# Fitting a minibinder to a sugar transporter's IIB subunit

A glutamine, next to a proline in one of the target's helices, sits at the heart of this binding site. The target is subunit IIB of a lactose/cellobiose PTS transporter from Lactobacillales, and the binder is a helical miniprotein of 86 residues.

Target sequence: MIEAEAKTATEEAVVVAEAQLDAKTEKKVIESLAKGKENINVLVLCAGAGTSAMLANALKEGAEKYDAPITADAGAYGSHYEIMSDYDVIVLAPQVNSYYDDIKKDTDNLGIKLLATKGAEYIALTRDPEKAIEYILSEV

Starting binder: SPRARRVAELKAEMNRLYDEVLFFRLENVAPGDKEVEAIADRIDAALNKGGKAKTAEAVLEQIERIKEIFAEMKRVAYIHALEAAQ

In silico complex, binder last:
Amino acid sequence: MIEAEAKTATEEAVVVAEAQLDAKTEKKVIESLAKGKENINVLVLCAGAGTSAMLANALKEGAEKYDAPITADAGAYGSHYEIMSDYDVIVLAPQVNSYYDDIKKDTDNLGIKLLATKGAEYIALTRDPEKAIEYILSEV
Amino acid sequence: SPRARRVAELKAEMNRLYDEVLFFRLENVAPGDKEVEAIADRIDAALNKGGKAKTAEAVLEQIERIKEIFAEMKRVAYIHALEAAQ
């Protein structure tokens, strides 16, 4: 028991140290990607059900944590026509990818960057605010 | 038109089903599970096909396909969760 507890505490200390180093490295990568860039206003388009804010929330969390020049909102397909001109980037959740070609016409006309995500990609970005921020910064 | 509305309603149902798949993966599937990812790719293919479908029957076919593949995903994910707990 005592030996098992000491081993567990050591493993926790290693995990904490690795997490602190990873966060420091992540912040340096984001600072490099963000250098010289103006704020990027992102709209995440969803089908308007259950998961509609997940990636937008990951982006908000990441922007705050890493001082990244990103703002993000979630919107539903259809409702976006009224507000899309306020955004620099539109990211499609998997359910609305079938509308890509229709949306592309409008975004090209307005100079808006259009990005589509597969299910696995959407999940990965939603789980990891740092990766979500890097994704946006790397595509602009 | 009643036909277009029915197709749209079925696509909304399909999208809600896909949200269930996303929530299940977030809660029950470890990141990087390659077997579940392969199953999920088949769900994504059905979702895309249903999203492009023009008839209620075609959308319903993809809804039923997603349900079947989702059942397979749940079985595999639960087995992997049991193995990880061992």

Every structure and outcome here is a computed prediction, with no lab measurement behind it.

In the starting design, the binder's first helix lies across that glutamine, Gln95, and the target loop around Gly50, then reaches toward target Ile123 and Arg127. Its second helix meets target Pro94, Gln95 and Gly119. Each candidate makes one substitution in the best design so far and is compared with it.

## Asn48 to Leu

Under Asn48 to Leu, predicted affinity for the target goes up. The asparagine, in the binder's second helix, has no lasting partner, whereas leucine rests against target Ser98, as binder Lys52 now does too. A nonpolar side chain probably helps close this edge of the interface. Leu48 is carried forward.

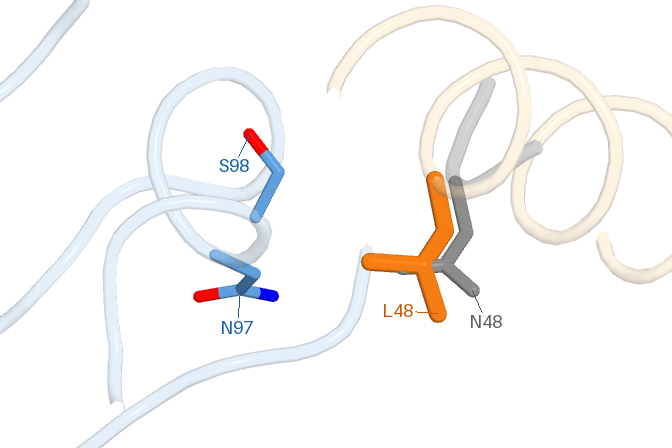
Asn48 to Leu beside target Asn97 and Ser98, with the old side chain gray, the new one orange and target residues blue. In every panel, a dashed line is a polar contact in that particular model; the text goes by what most predictions agree on, which may be fewer bonds.

## Asp19 to Tyr

For Asp19 to Tyr, the predicted outcome is a large loss of affinity. From the first helix, aspartate hydrogen-bonds to target Thr51 and Gln95. Tyrosine lies against target Ala49, Gly50, Thr51 and Met54 without those bonds, and binder Leu22 loses touch with target Thr51. Bulk seems a poor replacement for a snug polar fit, so Asp19 stays.

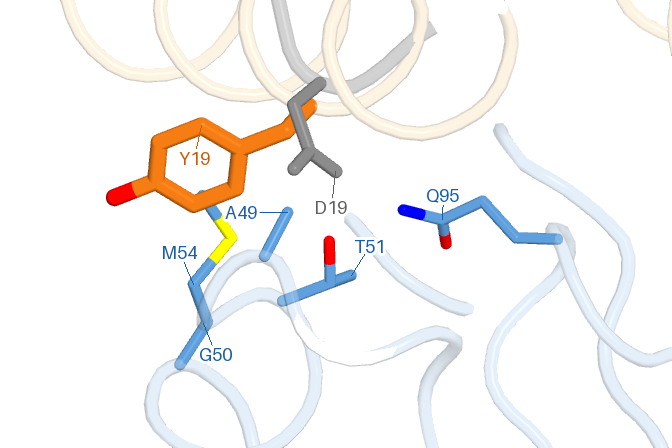
Asp19 to Tyr among target Ala49, Gly50, Thr51, Met54 and Gln95.

## Tyr18 to Leu

In the Tyr18 to Leu variant, modelled binding is far weaker than in the best design so far. This first-helix tyrosine sits against target Pro94 and Gln95, and with leucine the binder cannot be placed reliably. Aromatic rings often stack well on proline, which may be what the smaller, branched leucine cannot imitate. Tyr18 stays.

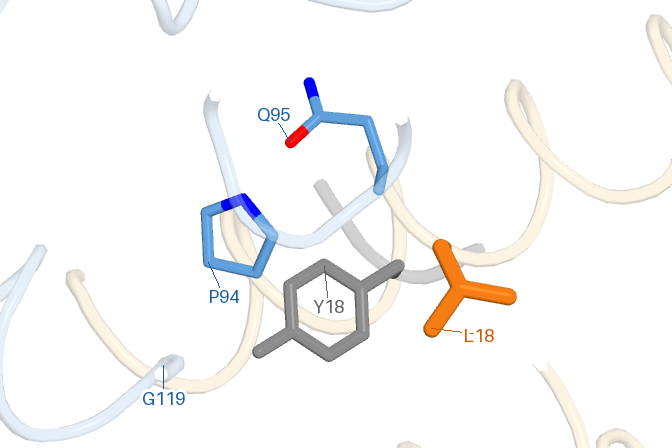
Tyr18 to Leu near target Pro94, Gln95 and Gly119.

## Ala40 to Ser

With Ala40 to Ser, computed affinity rises sharply. Alanine at this second-helix position makes no consistent contact, and serine only grazes target Gly119 and Ala120. Elsewhere, binder Asp41 gains a salt bridge to target Lys118, while binder Arg25 loses contact with target Ile123. The benefit may be indirect, since serine's own contacts explain little. Ser40 is kept.

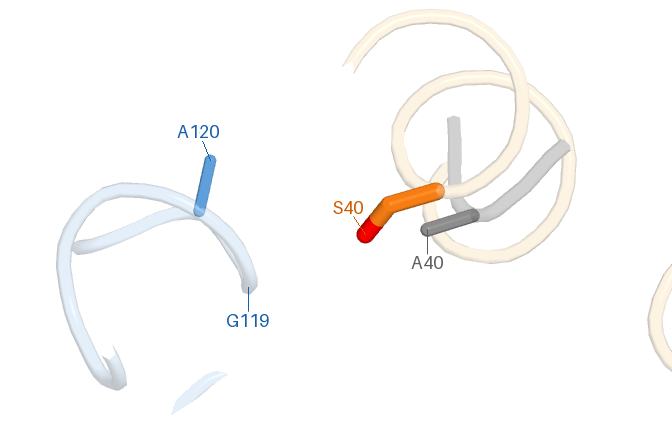
Ala40 to Ser beside target Gly119 and Ala120.

## Arg25 to Tyr

The prediction for Arg25 to Tyr is a gain of affinity. Late in the first helix, both residues touch target Ala120 and hydrogen-bond through their backbone to target Arg127, but tyrosine also reaches target Ile123. Binder Leu22 picks up target Gly119 and binder Leu26 adds a backbone bond to Arg127, though binder Leu47 leaves target Gln95. The ring plausibly suits this nonpolar patch better than a charged side chain does. Tyr25 joins Leu48 and Ser40.

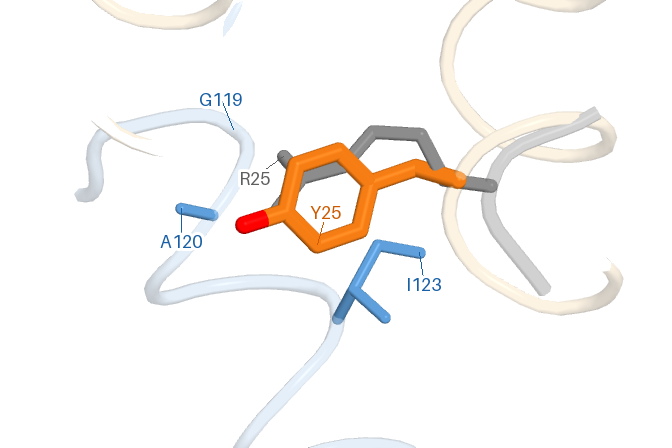
Arg25 to Tyr with target Gly119, Ala120 and Ile123.

## Asp44 to Leu

The Asp44 to Leu candidate is expected to bind far more weakly than the best design so far. Aspartate ties the second helix to the backbone of target Gly119 with a hydrogen bond, which a leucine side chain cannot make. No dependable arrangement of the complex emerges with leucine, suggesting that the bond helps position the binder. Asp44 stays.

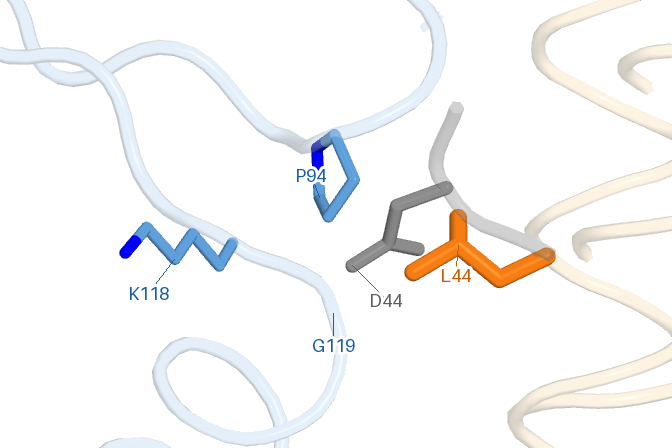
Asp44 to Leu near target Pro94, Lys118 and Gly119.

## Ala30 to Met

Under Ala30 to Met, predicted affinity holds steady. From the loop after the first helix, either residue merely brushes target Arg127, so the longer side chain apparently finds little to hold. Binder Leu47 regains target Gln95 to no clear benefit, and Ala30 remains.

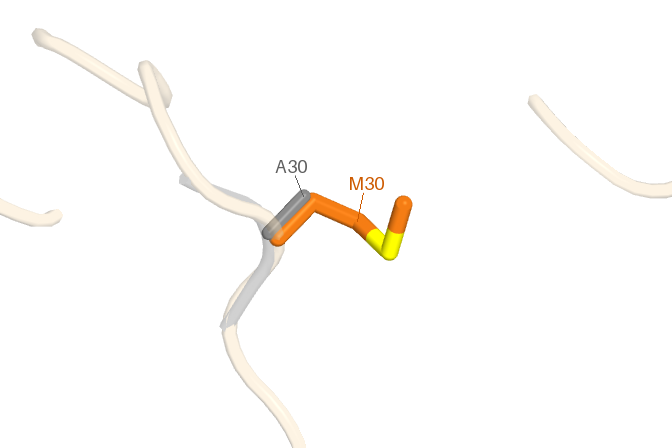
Ala30 to Met, with no target residue near enough to be drawn.

## Lys52 to Glu

For Lys52 to Glu, the computed result is essentially no change in affinity. The second-helix lysine leans on target Ser98, while glutamate hardly reaches it, and binder Leu47 again picks up target Gln95. Tolerance of a charge reversal suggests that this position contributes little. Lys52 remains.

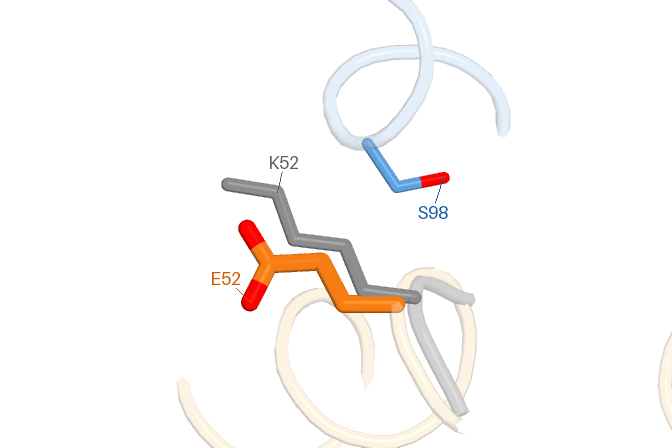
Lys52 to Glu beside target Ser98.

## Gly51 to His

In the Gly51 to His variant, modelled binding is about as strong as in the best design so far. This second-helix glycine only skims target Ser98, whereas histidine hydrogen-bonds to the backbone of target Gln95. However, binder Leu22 loses target Tyr122 and binder Leu48 loses target Asn97, which may cancel the gain. Gly51 stays.

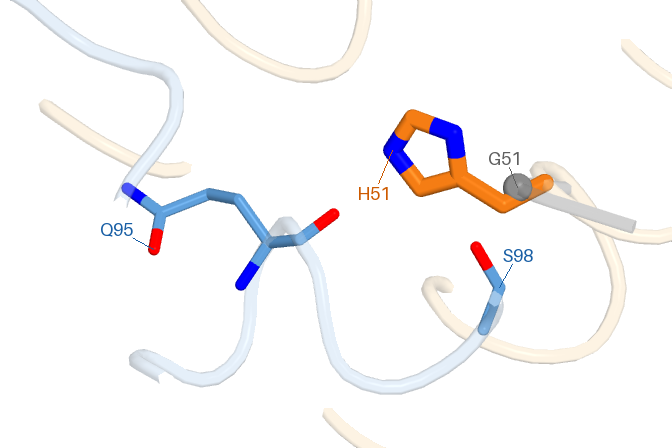
Gly51 to His near target Gln95 and Ser98.

## Asn15 to Asp

With Asn15 to Asp, expected affinity stays about level. These similarly shaped residues both sit against target Ala47 and Gln95 from the first helix. Aspartate adds a backbone hydrogen bond to Gln95, which binder Leu47 also touches again, but the additions bring no evident advantage. Asn15 is retained.

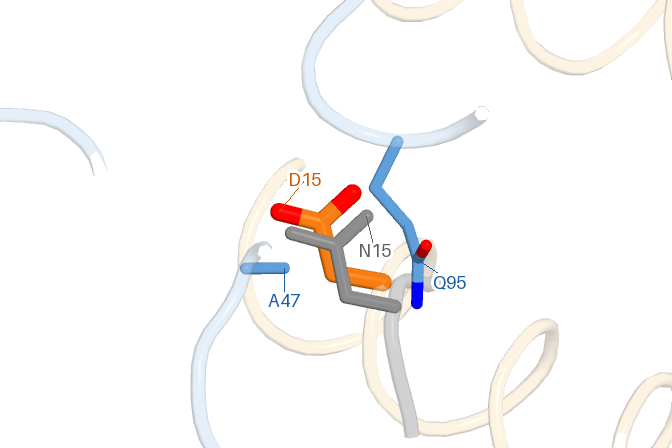
Asn15 to Asp with target Ala47 and Gln95.

## Leu47 to Lys

The predicted outcome of Leu47 to Lys is a loss of affinity. Leucine, in the second helix, rests on target Pro94. Lysine instead lies along target Gln95 and hydrogen-bonds to its backbone. Meanwhile, binder Asp19 loses its bond to the backbone of target Gly50, and binder Asn15 and Leu22 part from target Gln95 and Tyr122, respectively. Giving up the nonpolar contact seems to unsettle the first helix too, so Leu47 stays.

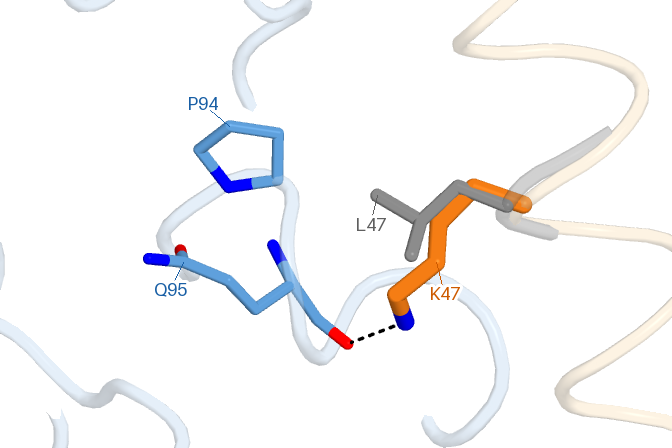
Leu47 to Lys beside target Pro94 and Gln95.

## Leu26 to Asp

The Leu26 to Asp candidate is predicted to bind about as well as the best design so far. Near the end of the first helix, leucine contacts target Met54, Ile123 and Arg127. Aspartate keeps Ile123 and the backbone bond to Arg127, gives up Met54 and forms a salt bridge with the arginine, which binder Pro31 no longer touches. Charge pairing may make up for the lost packing. Leu26 remains.

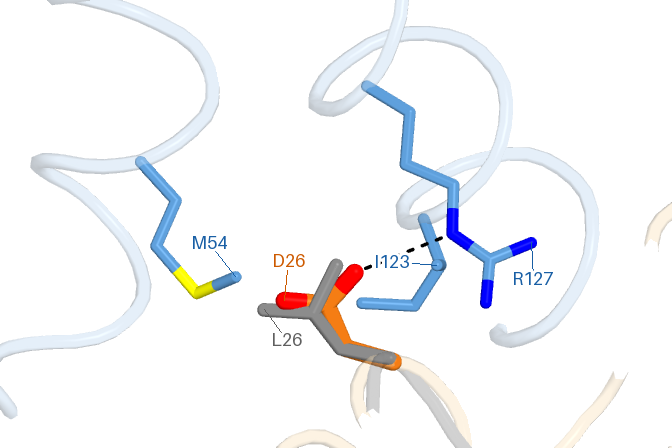
Leu26 to Asp among target Met54, Ile123 and Arg127.

## Leu47 to Ser

Under Leu47 to Ser, computed affinity goes down. Serine loses leucine's contact with target Pro94 and scarcely meets target Gln95. Binder Asp44 gains contact with target Lys118, but binder Asp19 and Phe23 lose their links to target Gly50, and binder Leu48 leaves target Asn97. Since lysine also falls short, this position probably needs nonpolar bulk against the proline. Leu47 is retained.

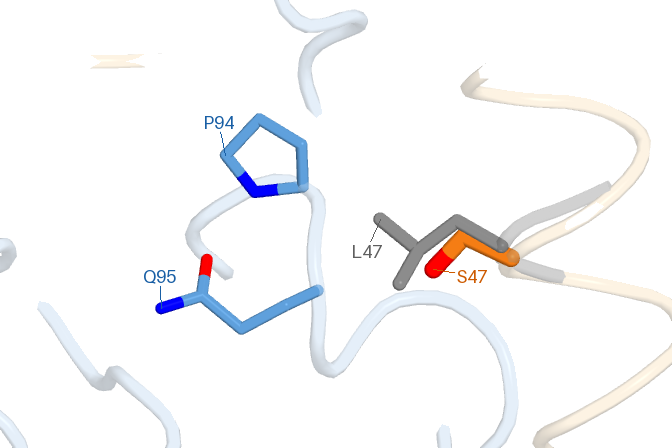
Leu47 to Ser beside target Pro94 and Gln95.

## Ser40 to Met

For Ser40 to Met, the prediction is no real change in affinity. Methionine settles against target Gly119, where serine lightly touches both it and target Ala120. The serine hydroxyl therefore seems dispensable, and the contacts leave unclear why alanine fares worse. Ser40 stays.

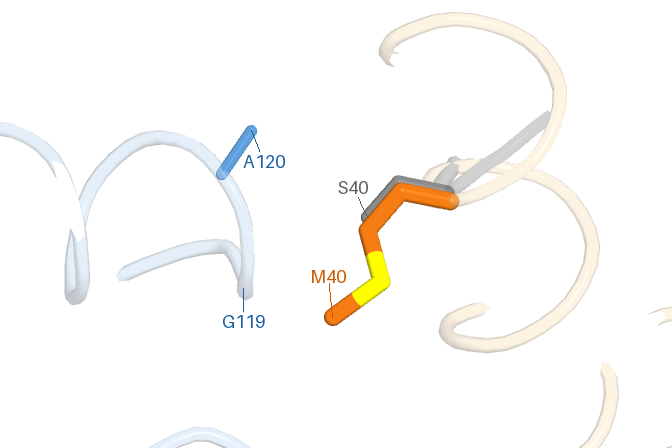
Ser40 to Met near target Gly119 and Ala120.

## Gly51 to Lys

In the Gly51 to Lys variant, modelled binding roughly matches the best design so far. Like histidine, lysine replaces a faint touch on target Ser98 with a hydrogen bond to the backbone of target Gln95. Binder Leu22 and Leu48 again lose target Tyr122 and Asn97, in what looks like the same even trade. Gly51 remains.

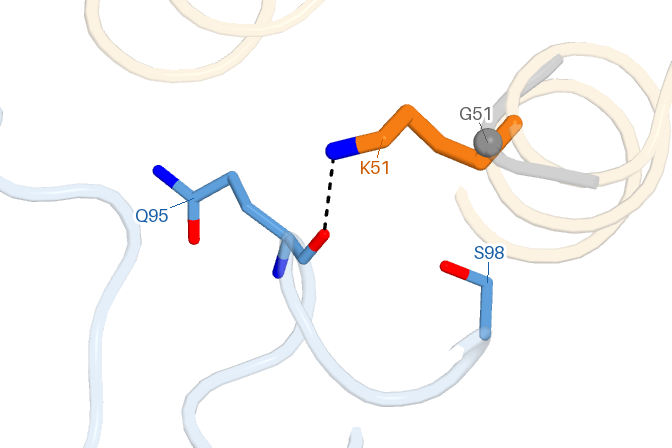
Gly51 to Lys near target Gln95 and Ser98.

## Leu48 to Arg

With Leu48 to Arg, predicted affinity falls steeply. Leucine lies against target Asn97 and Ser98, while arginine finds no stable partner. Binder Asn15, Leu22 and Leu47 gain contacts around target Pro94 and Gln95, but Asn15 leaves target Ala47, and binder Asp19 and Phe23 let go of target Gly50. The long, charged side chain may shift the binder away from that loop. Leu48 stays.

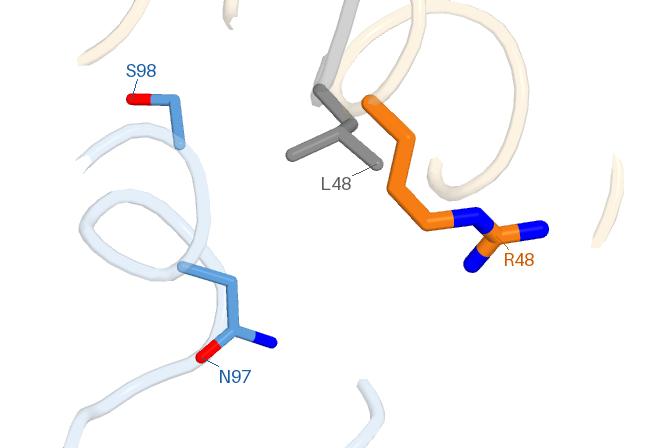
Leu48 to Arg beside target Asn97 and Ser98.

## The design with Ser40, Tyr25 and Leu48

The best design overall combines Asn48 to Leu, Ala40 to Ser and Arg25 to Tyr, and is predicted to bind far better than the start.

Final binder: SPRARRVAELKAEMNRLYDEVLFFYLENVAPGDKEVEAISDRIDAALLKGGKAKTAEAVLEQIERIKEIFAEMKRVAYIHALEAAQ

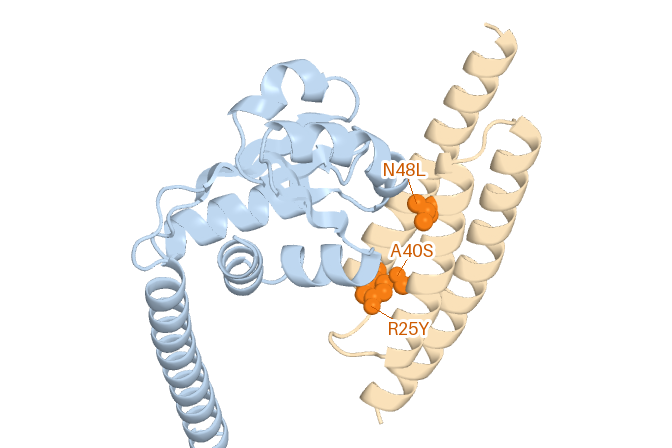
The whole final complex, with the target pale blue, the binder pale orange and side chains that differ from the start as orange spheres.

## What this target wants

The predictions favor aspartates at binder positions 19 and 44, the first hydrogen-bonding to target Gly50, Thr51 and Gln95, the second to target Gly119. They also favor an aromatic ring at 18 and a leucine at 47 against target Pro94, a leucine at 48 beside target Asn97 and Ser98, and a tyrosine at 25 over target Ala120 and Ile123. At binder position 40, serine does much better than alanine, and methionine serves about as well as serine.

Binder positions 15, 26, 30, 51 and 52 tolerate the substitutions tried, and a new hydrogen bond or salt bridge among them brings no clear predicted gain. The changes to avoid are swapping either aspartate for a bulky or nonpolar residue, removing the ring at 18, and putting polar or charged side chains at 47 or 48.